A glycine in a short loop between two helices lay at the centre of this site, on a LuxR family transcriptional regulator from a Nitrospirota bacterium. The binder was an antibody Fv. All structures and binding effects here were computed estimates, which only experiments could confirm.

Target sequence: MTARRPGKVKHTAHAADMKHARRVTPRLTPRERQVLSLVAHGYTSRQIGEKLGISPRTAETHRVNIGRRLGIRNVAQMVRYAIENKL

Starting antibody: VH: QVQLQQSGPRLVRPSQTLSLTCAISGDSVNRDKAFWSWIRQSPSRGLEWLGRTFWVLQWINDYAVSVKSRITVNPDTSRNQFTLQLNSVTPEDTALYYCARSVSDPPDYNKGLDYWGQGTLVTVSS VL: QSALTQPASVSGSPGQSITISCTGTSSNIGYNDLVSWYQQHPDKAPKVLLYEVSKRPSGVSSRFSGSKSGNTASLTISGLQAEDQADYHCSSQDSSGQLVFGGGTKLTVL

This is the structural model for those sequences.
Amino acid sequence: MTARRPGKVKHTAHAADMKHARRVTPRLTPRERQVLSLVAHGYTSRQIGEKLGISPRTAETHRVNIGRRLGIRNVAQMVRYAIENKL
Amino acid sequence: QVQLQQSGPRLVRPSQTLSLTCAISGDSVNRDKAFWSWIRQSPSRGLEWLGRTFWVLQWINDYAVSVKSRITVNPDTSRNQFTLQLNSVTPEDTALYYCARSVSDPPDYNKGLDYWGQGTLVTVSS
Amino acid sequence: QSALTQPASVSGSPGQSITISCTGTSSNIGYNDLVSWYQQHPDKAPKVLLYEVSKRPSGVSSRFSGSKSGNTASLTISGLQAEDQADYHCSSQDSSGQLVFGGGTKLTVL
Repeated sequence: MTARRPGKVKHTAHAADMKHARRVTPRLTPRERQVLSLVAHGYTSRQIGEKLGISPRTAETHRVNIGRRLGIRNVAQMVRYAIENKL
Repeated sequence: QVQLQQSGPRLVRPSQTLSLTCAISGDSVNRDKAFWSWIRQSPSRGLEWLGRTFWVLQWINDYAVSVKSRITVNPDTSRNQFTLQLNSVTPEDTALYYCARSVSDPPDYNKGLDYWGQGTLVTVSS
Repeated sequence: QSALTQPASVSGSPGQSITISCTGTSSNIGYNDLVSWYQQHPDKAPKVLLYEVSKRPSGVSSRFSGSKSGNTASLTISGLQAEDQADYHCSSQDSSGQLVFGGGTKLTVL
């Protein structure tokens, strides 16, 4: 969710914060990059767990942390980020 | 049947690099959902996982926090093996070293370390 | 570093059941079901007995069973046999994805 859309979006204030955060592009950890790449390939947290030999809960924790570090909130935004950064 | 055969020197001097090789038969180092680990065992610390290598879209390495600054695990698909390099060793690195495999076999996420090498006792001493 | 705590030793007689405990924290044993048990005879590599708390690999006797409650995992060996005399190790994948082991338990069959 780009958060710049009005209405049912969880409020627009996050769009300015996300834009600012993206100017200071944080480095993802190596595991976060791996998880994000698998998200971009369409794998669920369960499938990511199988592929990395970790629990689905651990995989979901990485997905949440990626979203927090990049200021993004949904899978479509993560896929877009992964494509734009060639992950 | 899967077999893991270890080789490498048994005596290493302090500050040098410990290098061990694990040759795989009956499986492939780049097989999907297979994870190739190094573990060591000592009387003072028991079993200690050091790290692993595996293939998912690219080679991935996971390392134990305690050794991550000194360890490298390298796969070699042409020889069907994987290696351990542990830099800057001290006598505290003296241990029995094992390589081992684990697999993810859906719906299971990790079936434990199901095949182990024979073990290599490495002594770090002046 | 969070070590998993096992009793140093346990003993039992042939035919009895014994239980070995493995206690960790909410960051390892309590975090997920990636708990395994290994049997190790003298001068041998460990052999997996159970994975994911209670699952048995092919070829492992149904005398070996496992369970978990809170931060403690348990291995139960029923119908104890002389061949069960060995060291037993538990392991857990913690919340950071690290594999951690218990200190090991020596089982003596009297």

Antibody residues are labelled heavy or light, and numbering runs sequentially along each chain. The central glycine, target Gly53, offered its backbone to heavy Asn110 and light Gln93. Each variant was compared with the parent, meaning the best design up to that point.

## Variant 1: heavy Arg52His

Heavy Arg52, in CDR-H2, hydrogen-bonded to the backbone of target Leu52 but sat near the like charge of target Arg31. With histidine there, predicted affinity decreased sharply. No reliable binding pose emerged, so the cause was uncertain, though arginine's reach may have outweighed the repulsion.

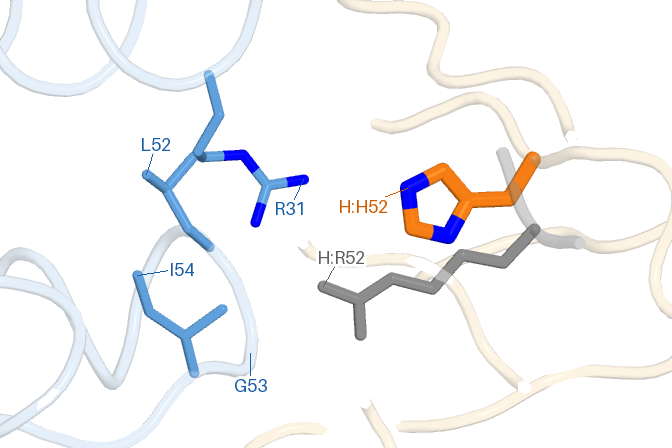
Heavy Arg52His, with the old side chain gray, the new one orange, and target Arg31, Leu52, Gly53 and Ile54 blue. Only one of the repeated predictions is pictured each time, with dashes for its possible hydrogen bonds; some don't hold up in repeat predictions, and the text doesn't count them.

## Variant 2: heavy Phe54Tyr + light Gln93Asn

Heavy Phe54 rested against target Leu52, while light Gln93 bonded to the target's Gly53 backbone and touched its Ile54. Modelling suggested that the pair loosened binding greatly, leaving no trustworthy pose. Either the added hydroxyl or the shortened amide side chain could have been responsible.

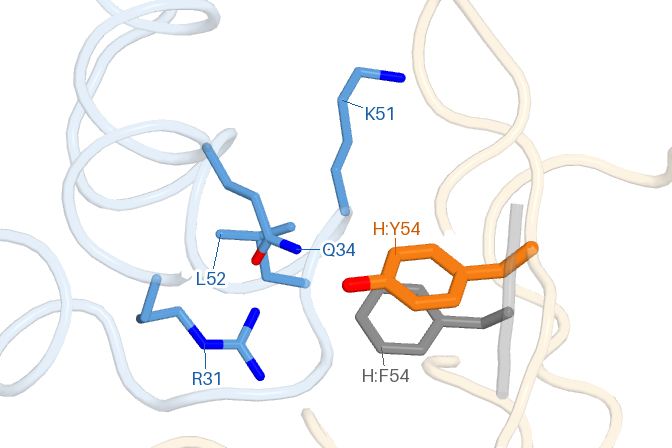
Heavy Phe54Tyr beside target Arg31, Gln34 and Leu52.

## Variant 3: light Gly97Asp

Light Gly97, in CDR-L3, had no lasting contact with the target. For the aspartate variant, predicted affinity rose, and it became the parent. The new side chain formed a salt bridge with target Arg31 and met target Ile54. Its negative charge probably suited a patch where arginines from both partners lay close together.

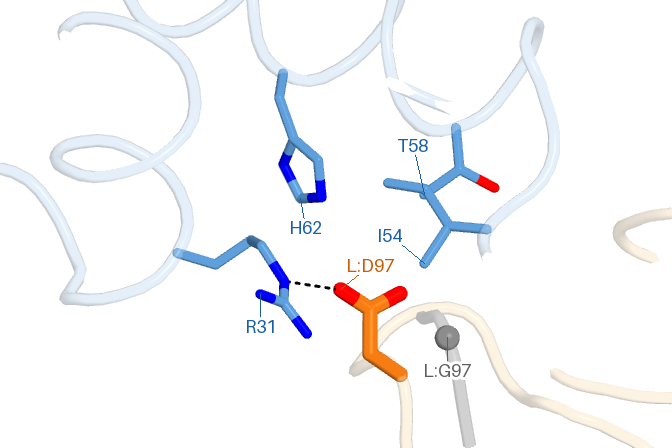
Light Gly97Asp with target Arg31 and Ile54.

## Variant 4: heavy Phe35Arg

Heavy Phe35, in CDR-H1, lay across target Lys51, Leu52 and Gly53. When arginine replaced it, binding was expected to strengthen, and the mutation was carried forward.

Arginine still covered target Leu52 and Gly53 and added a hydrogen bond to the target's Lys51 backbone. A long side chain with a polar tip apparently suited this helix end, even though heavy Arg52 lost its backbone bond and light Gln93 its packing.

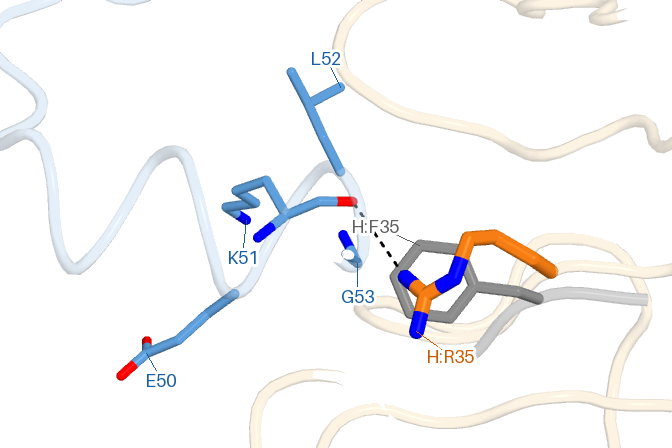
Heavy Phe35Arg against target Lys51, Leu52 and Gly53.

## Variant 5: heavy Lys33Tyr + Arg35His

Heavy Lys33 made a salt bridge with target Glu50, and heavy Arg35 spanned target Lys51 to Gly53. With both replaced, computed affinity decreased. Tyrosine touched target Glu50 and Lys51 without the charge pair, while histidine kept the backbone bond but lost target Gly53. This variant alone could not separate their effects.

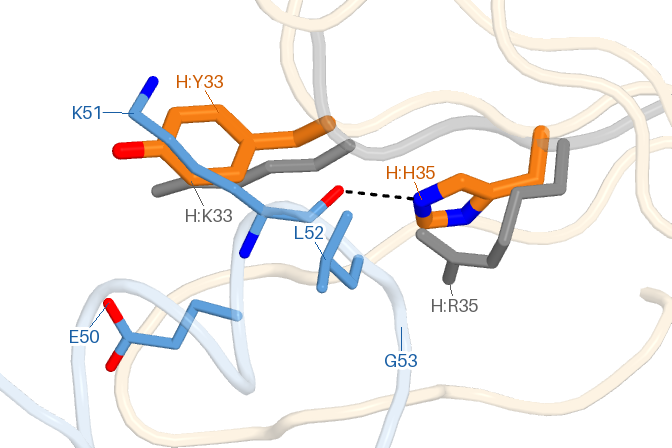
Heavy Lys33Tyr + Arg35His along target Glu50 to Gly53.

## Variant 6: heavy Tyr109Leu

Heavy Tyr109, in CDR-H3, nestled among target Arg46, Gly49, Glu50 and Pro56. The modelled complex suggested that leucine loosened binding greatly. Of those target residues it reached only Glu50 and Pro56, and heavy Lys33 lost its salt bridge. The broad ring probably covered a surface that leucine could not.

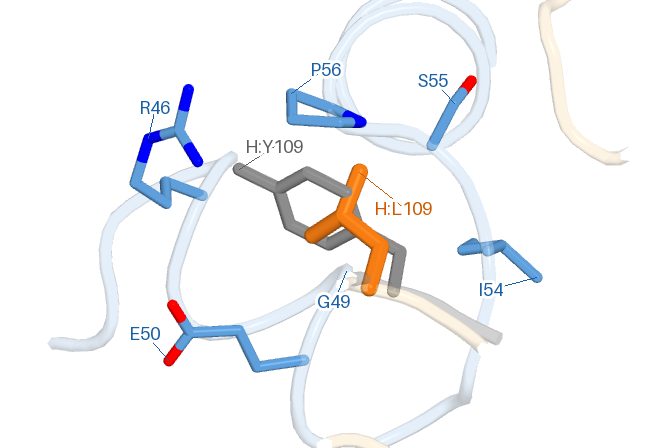
Heavy Tyr109Leu among target Arg46, Gly49, Glu50 and Pro56.

## Variant 7: heavy Tyr109Asp

The same tyrosine, lying between target Arg46 and Pro56, was changed to aspartate. Predicted affinity fell. The packing vanished, a negative charge approached target Glu50, and heavy Asn110 lost its backbone bond. This again implied a need for the ring, although the contacts did not explain why aspartate cost less than leucine.

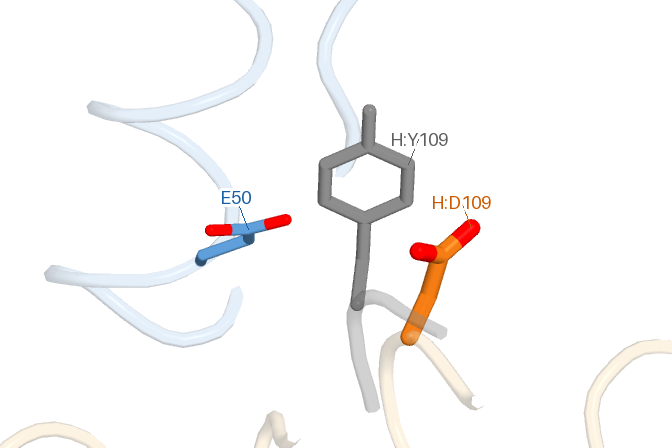
Heavy Tyr109Asp near target Glu50, with the old binder laid onto the new pose.

## Variant 8: light Leu34Ala

Light Leu34, in CDR-L1, leaned on target Ile54. When it was trimmed to alanine, binding was expected to remain about the same, and the parent was kept. Alanine made no stable contact, and heavy Tyr109 slipped off target Glu50, so these contacts seemed to contribute little.

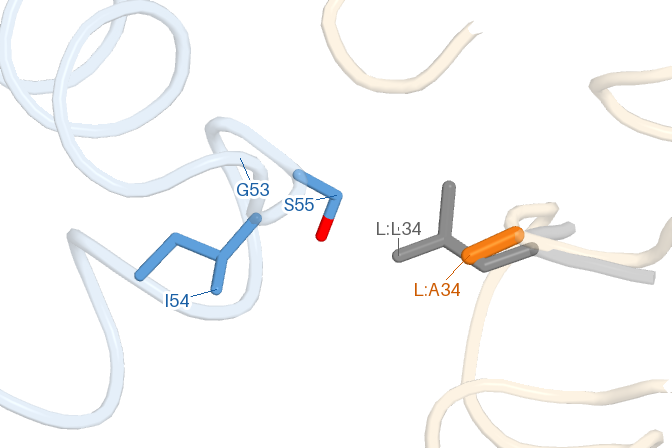
Light Leu34Ala beside target Gly53, Ile54 and Ser55.

## Variant 9: heavy Arg35Ser

Heavy Arg35 bonded to the target's Lys51 backbone and covered its Leu52 and Gly53. With serine in its place, predicted affinity decreased steeply. The complex had no dependable pose, but serine was plausibly too short to span this stretch.

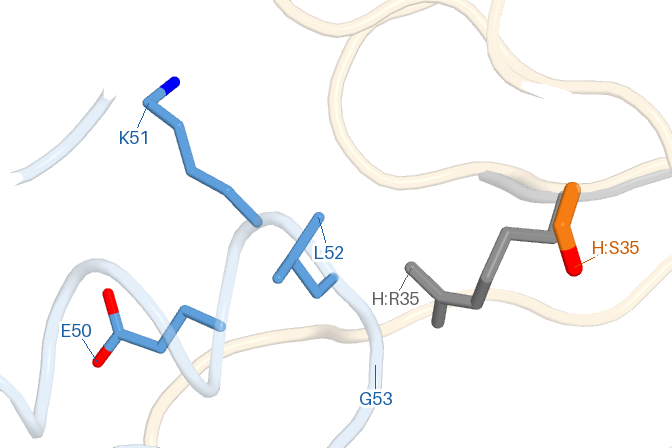
Heavy Arg35Ser with target Glu50 to Gly53.

## Variant 10: heavy Lys33Tyr

Heavy Lys33, the salt-bridge partner of target Glu50, was now mutated alone. Modelling suggested essentially unchanged binding, and lysine stayed. Tyrosine's packing against target Glu50 and Lys51 may have offset the loss of both the salt bridge and heavy Arg35's backbone bond. This pointed to histidine as the likelier liability in variant 5.

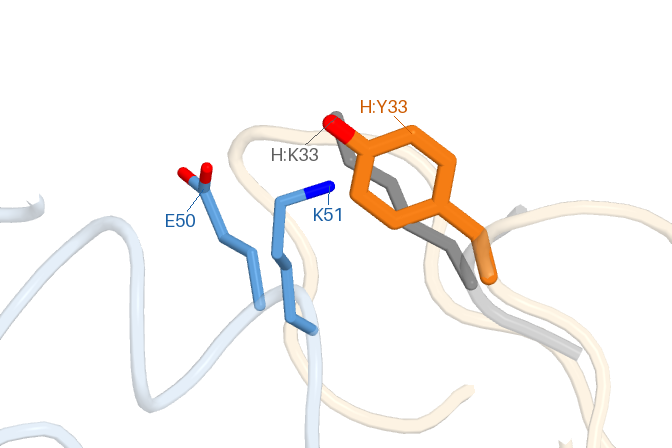
Heavy Lys33Tyr beside target Glu50 and Lys51.

## Variant 11: heavy Arg35Asn + light Tyr31Val

In the parent, heavy Arg35 lay along target Lys51 to Gly53, and light Tyr31 touched target Thr58. For the double variant, computed affinity fell a long way. Asparagine held no persistent contact, and valine only grazed target Arg57. Both smaller side chains probably lacked reach, but their shares of the loss were unknown.

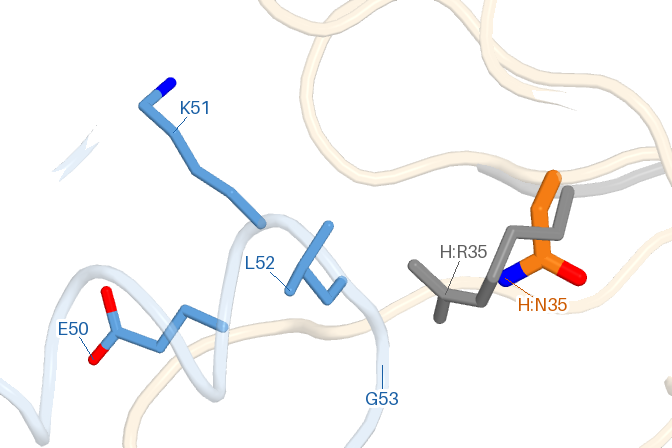
Heavy Arg35Asn with target Glu50 to Gly53.

## Variant 12: heavy Val56Ile

Heavy Val56, in CDR-H2, sat against target Leu38 and Lys51. When isoleucine was introduced, binding was predicted to weaken. It kept both contacts and added target Leu52, so the contacts offered no clear explanation. The extra methyl group may have crowded an already snug fit.

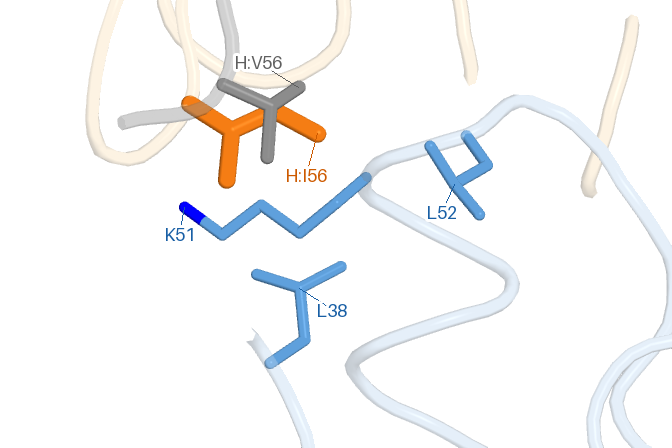
Heavy Val56Ile among target Leu38, Lys51 and Leu52.

## Variant 13: heavy Ile60Phe

Heavy Ile60, in the same loop, touched target Gln34. With phenylalanine there, expected affinity decreased. Yet the ring reached target Leu52 as well as Gln34, and heavy Asp62 gained a hydrogen bond to that glutamine. These gains left the result unexplained, though the added bulk may have caused strain.

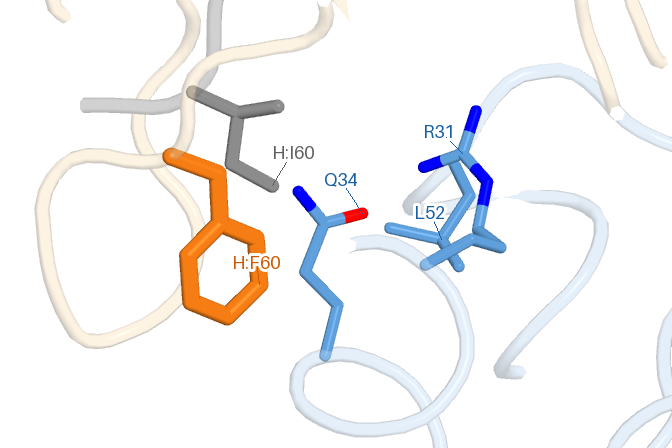
Heavy Ile60Phe near target Arg31, Gln34 and Leu52.

## Variant 14: heavy Pro106Ala

Heavy Pro106, in CDR-H3, rested on target Glu50. The modelled complex suggested that alanine left binding much as it was, so the parent stood. Alanine merely brushed target Arg46 and Glu50, implying that neither proline's packing nor its rigidity was essential here.

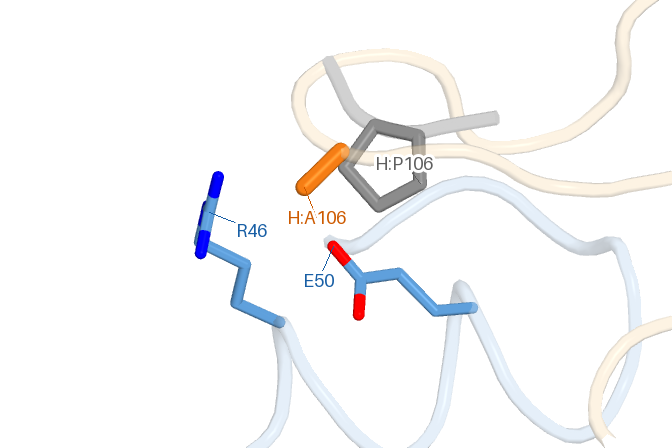
Heavy Pro106Ala beside target Arg46 and Glu50.

## Variant 15: heavy Asp105Gly + Pro107Gly

Heavy Asp105 and Pro107 flanked that proline, and neither engaged the target consistently. For the double-glycine variant, predicted affinity rose, and both mutations entered the parent.

The backbone of heavy Gly107 hydrogen-bonded to target Glu50, which heavy Gly105 skimmed and heavy Pro106 no longer pressed against. Glycine permits unusual backbone angles and, unlike proline, has an amide hydrogen to donate. The loop probably settled into a better fit, though neither mutation could be credited alone.

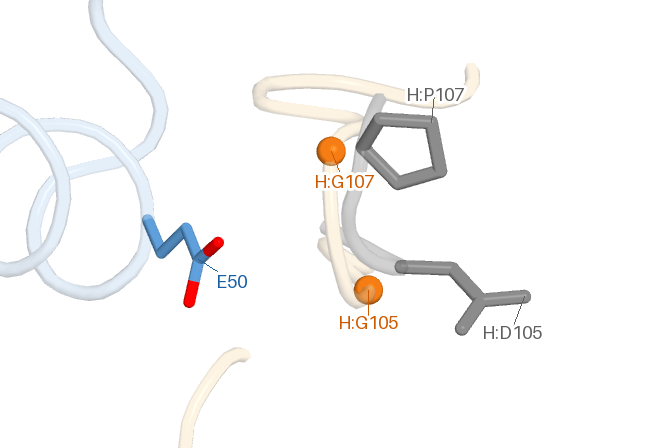
Heavy Asp105Gly + Pro107Gly with target Glu50.

## Variant 16: heavy Ser104Thr

Heavy Ser104 lay against target Glu50 and hydrogen-bonded to its backbone. When threonine was substituted, binding was expected to weaken. Both contacts survived, but heavy Lys33 let go of target Glu50 and heavy Arg35 of target Leu52. The branched side chain may have disturbed its neighbours.

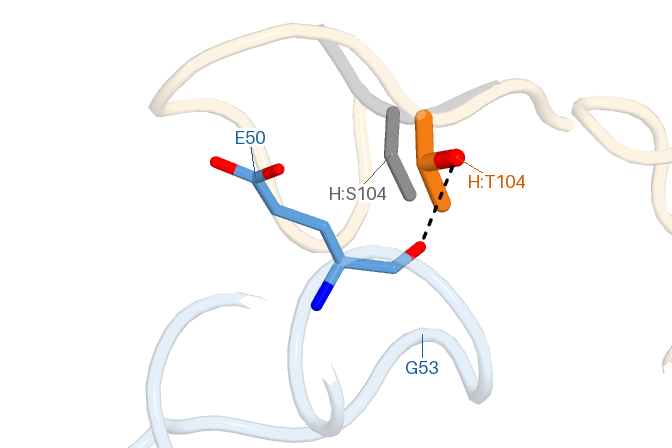
Heavy Ser104Thr near target Glu50 and Gly53.

## Variant 17: heavy Asp32Trp

Heavy Asp32, in CDR-H1, formed a salt bridge with target Lys51. With tryptophan there, predicted affinity decreased sharply. The ring lay against that lysine, but the salt bridge and heavy Arg35's backbone bond were gone. Packing was apparently a poor substitute for a complementary charge.

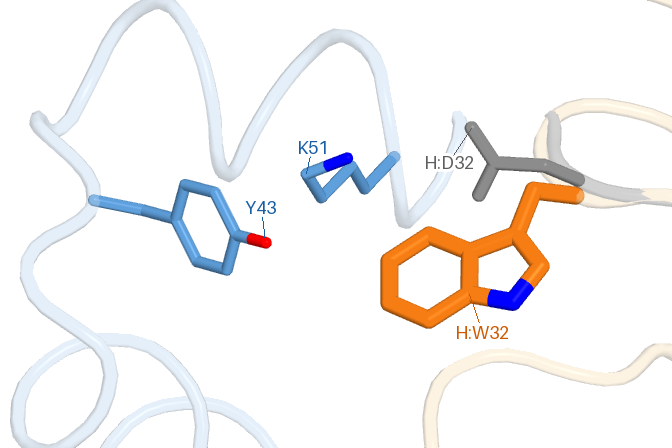
Heavy Asp32Trp near target Tyr43 and Lys51, with the old binder laid onto the new pose.

## The best design and what the target favoured

Variant 15 was the best overall, carrying light Gly97Asp and heavy Phe35Arg + Asp105Gly + Pro107Gly. It was predicted to bind far better than the start, with moderate confidence in the modelled interface.

Final antibody: VH: QVQLQQSGPRLVRPSQTLSLTCAISGDSVNRDKARWSWIRQSPSRGLEWLGRTFWVLQWINDYAVSVKSRITVNPDTSRNQFTLQLNSVTPEDTALYYCARSVSGPGDYNKGLDYWGQGTLVTVSS VL: QSALTQPASVSGSPGQSITISCTGTSSNIGYNDLVSWYQQHPDKAPKVLLYEVSKRPSGVSSRFSGSKSGNTASLTISGLQAEDQADYHCSSQDSSDQLVFGGGTKLTVL

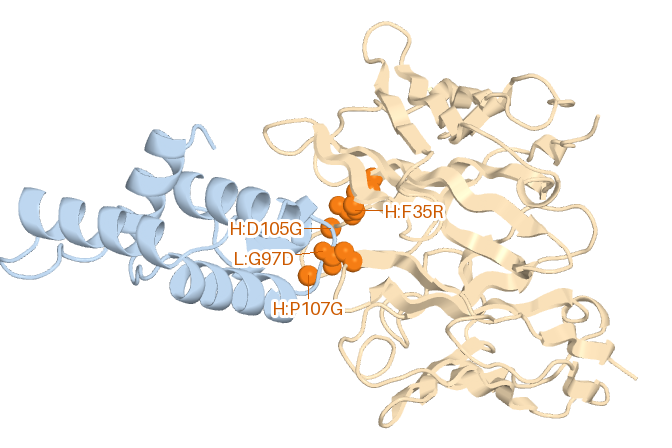
The whole final complex, with the target pale blue, the binder pale orange, and side chains that differ from the start as orange spheres.

The predictions favoured acidic partners for the target's basic residues: heavy Asp32 for Lys51, and light Asp97 alongside heavy Asp62 for Arg31. Around the target's stretch from Glu50 to Gly53, they favoured a long arginine at heavy 35, a broad aromatic ring at heavy 109, a small serine at heavy 104, and glycines together at heavy 105 and 107. In CDR-H2, they favoured keeping heavy Arg52 and the aliphatic heavy Val56 and Ile60.

Heavy 33, heavy 106 and light 34 tolerated the single mutations tried. The changes to avoid, by these predictions, were shortening heavy 35 or 52, removing the ring at heavy 109, trading the charge at heavy 32 for bulk, and enlarging heavy 56, 60 or 104, even where that added contacts.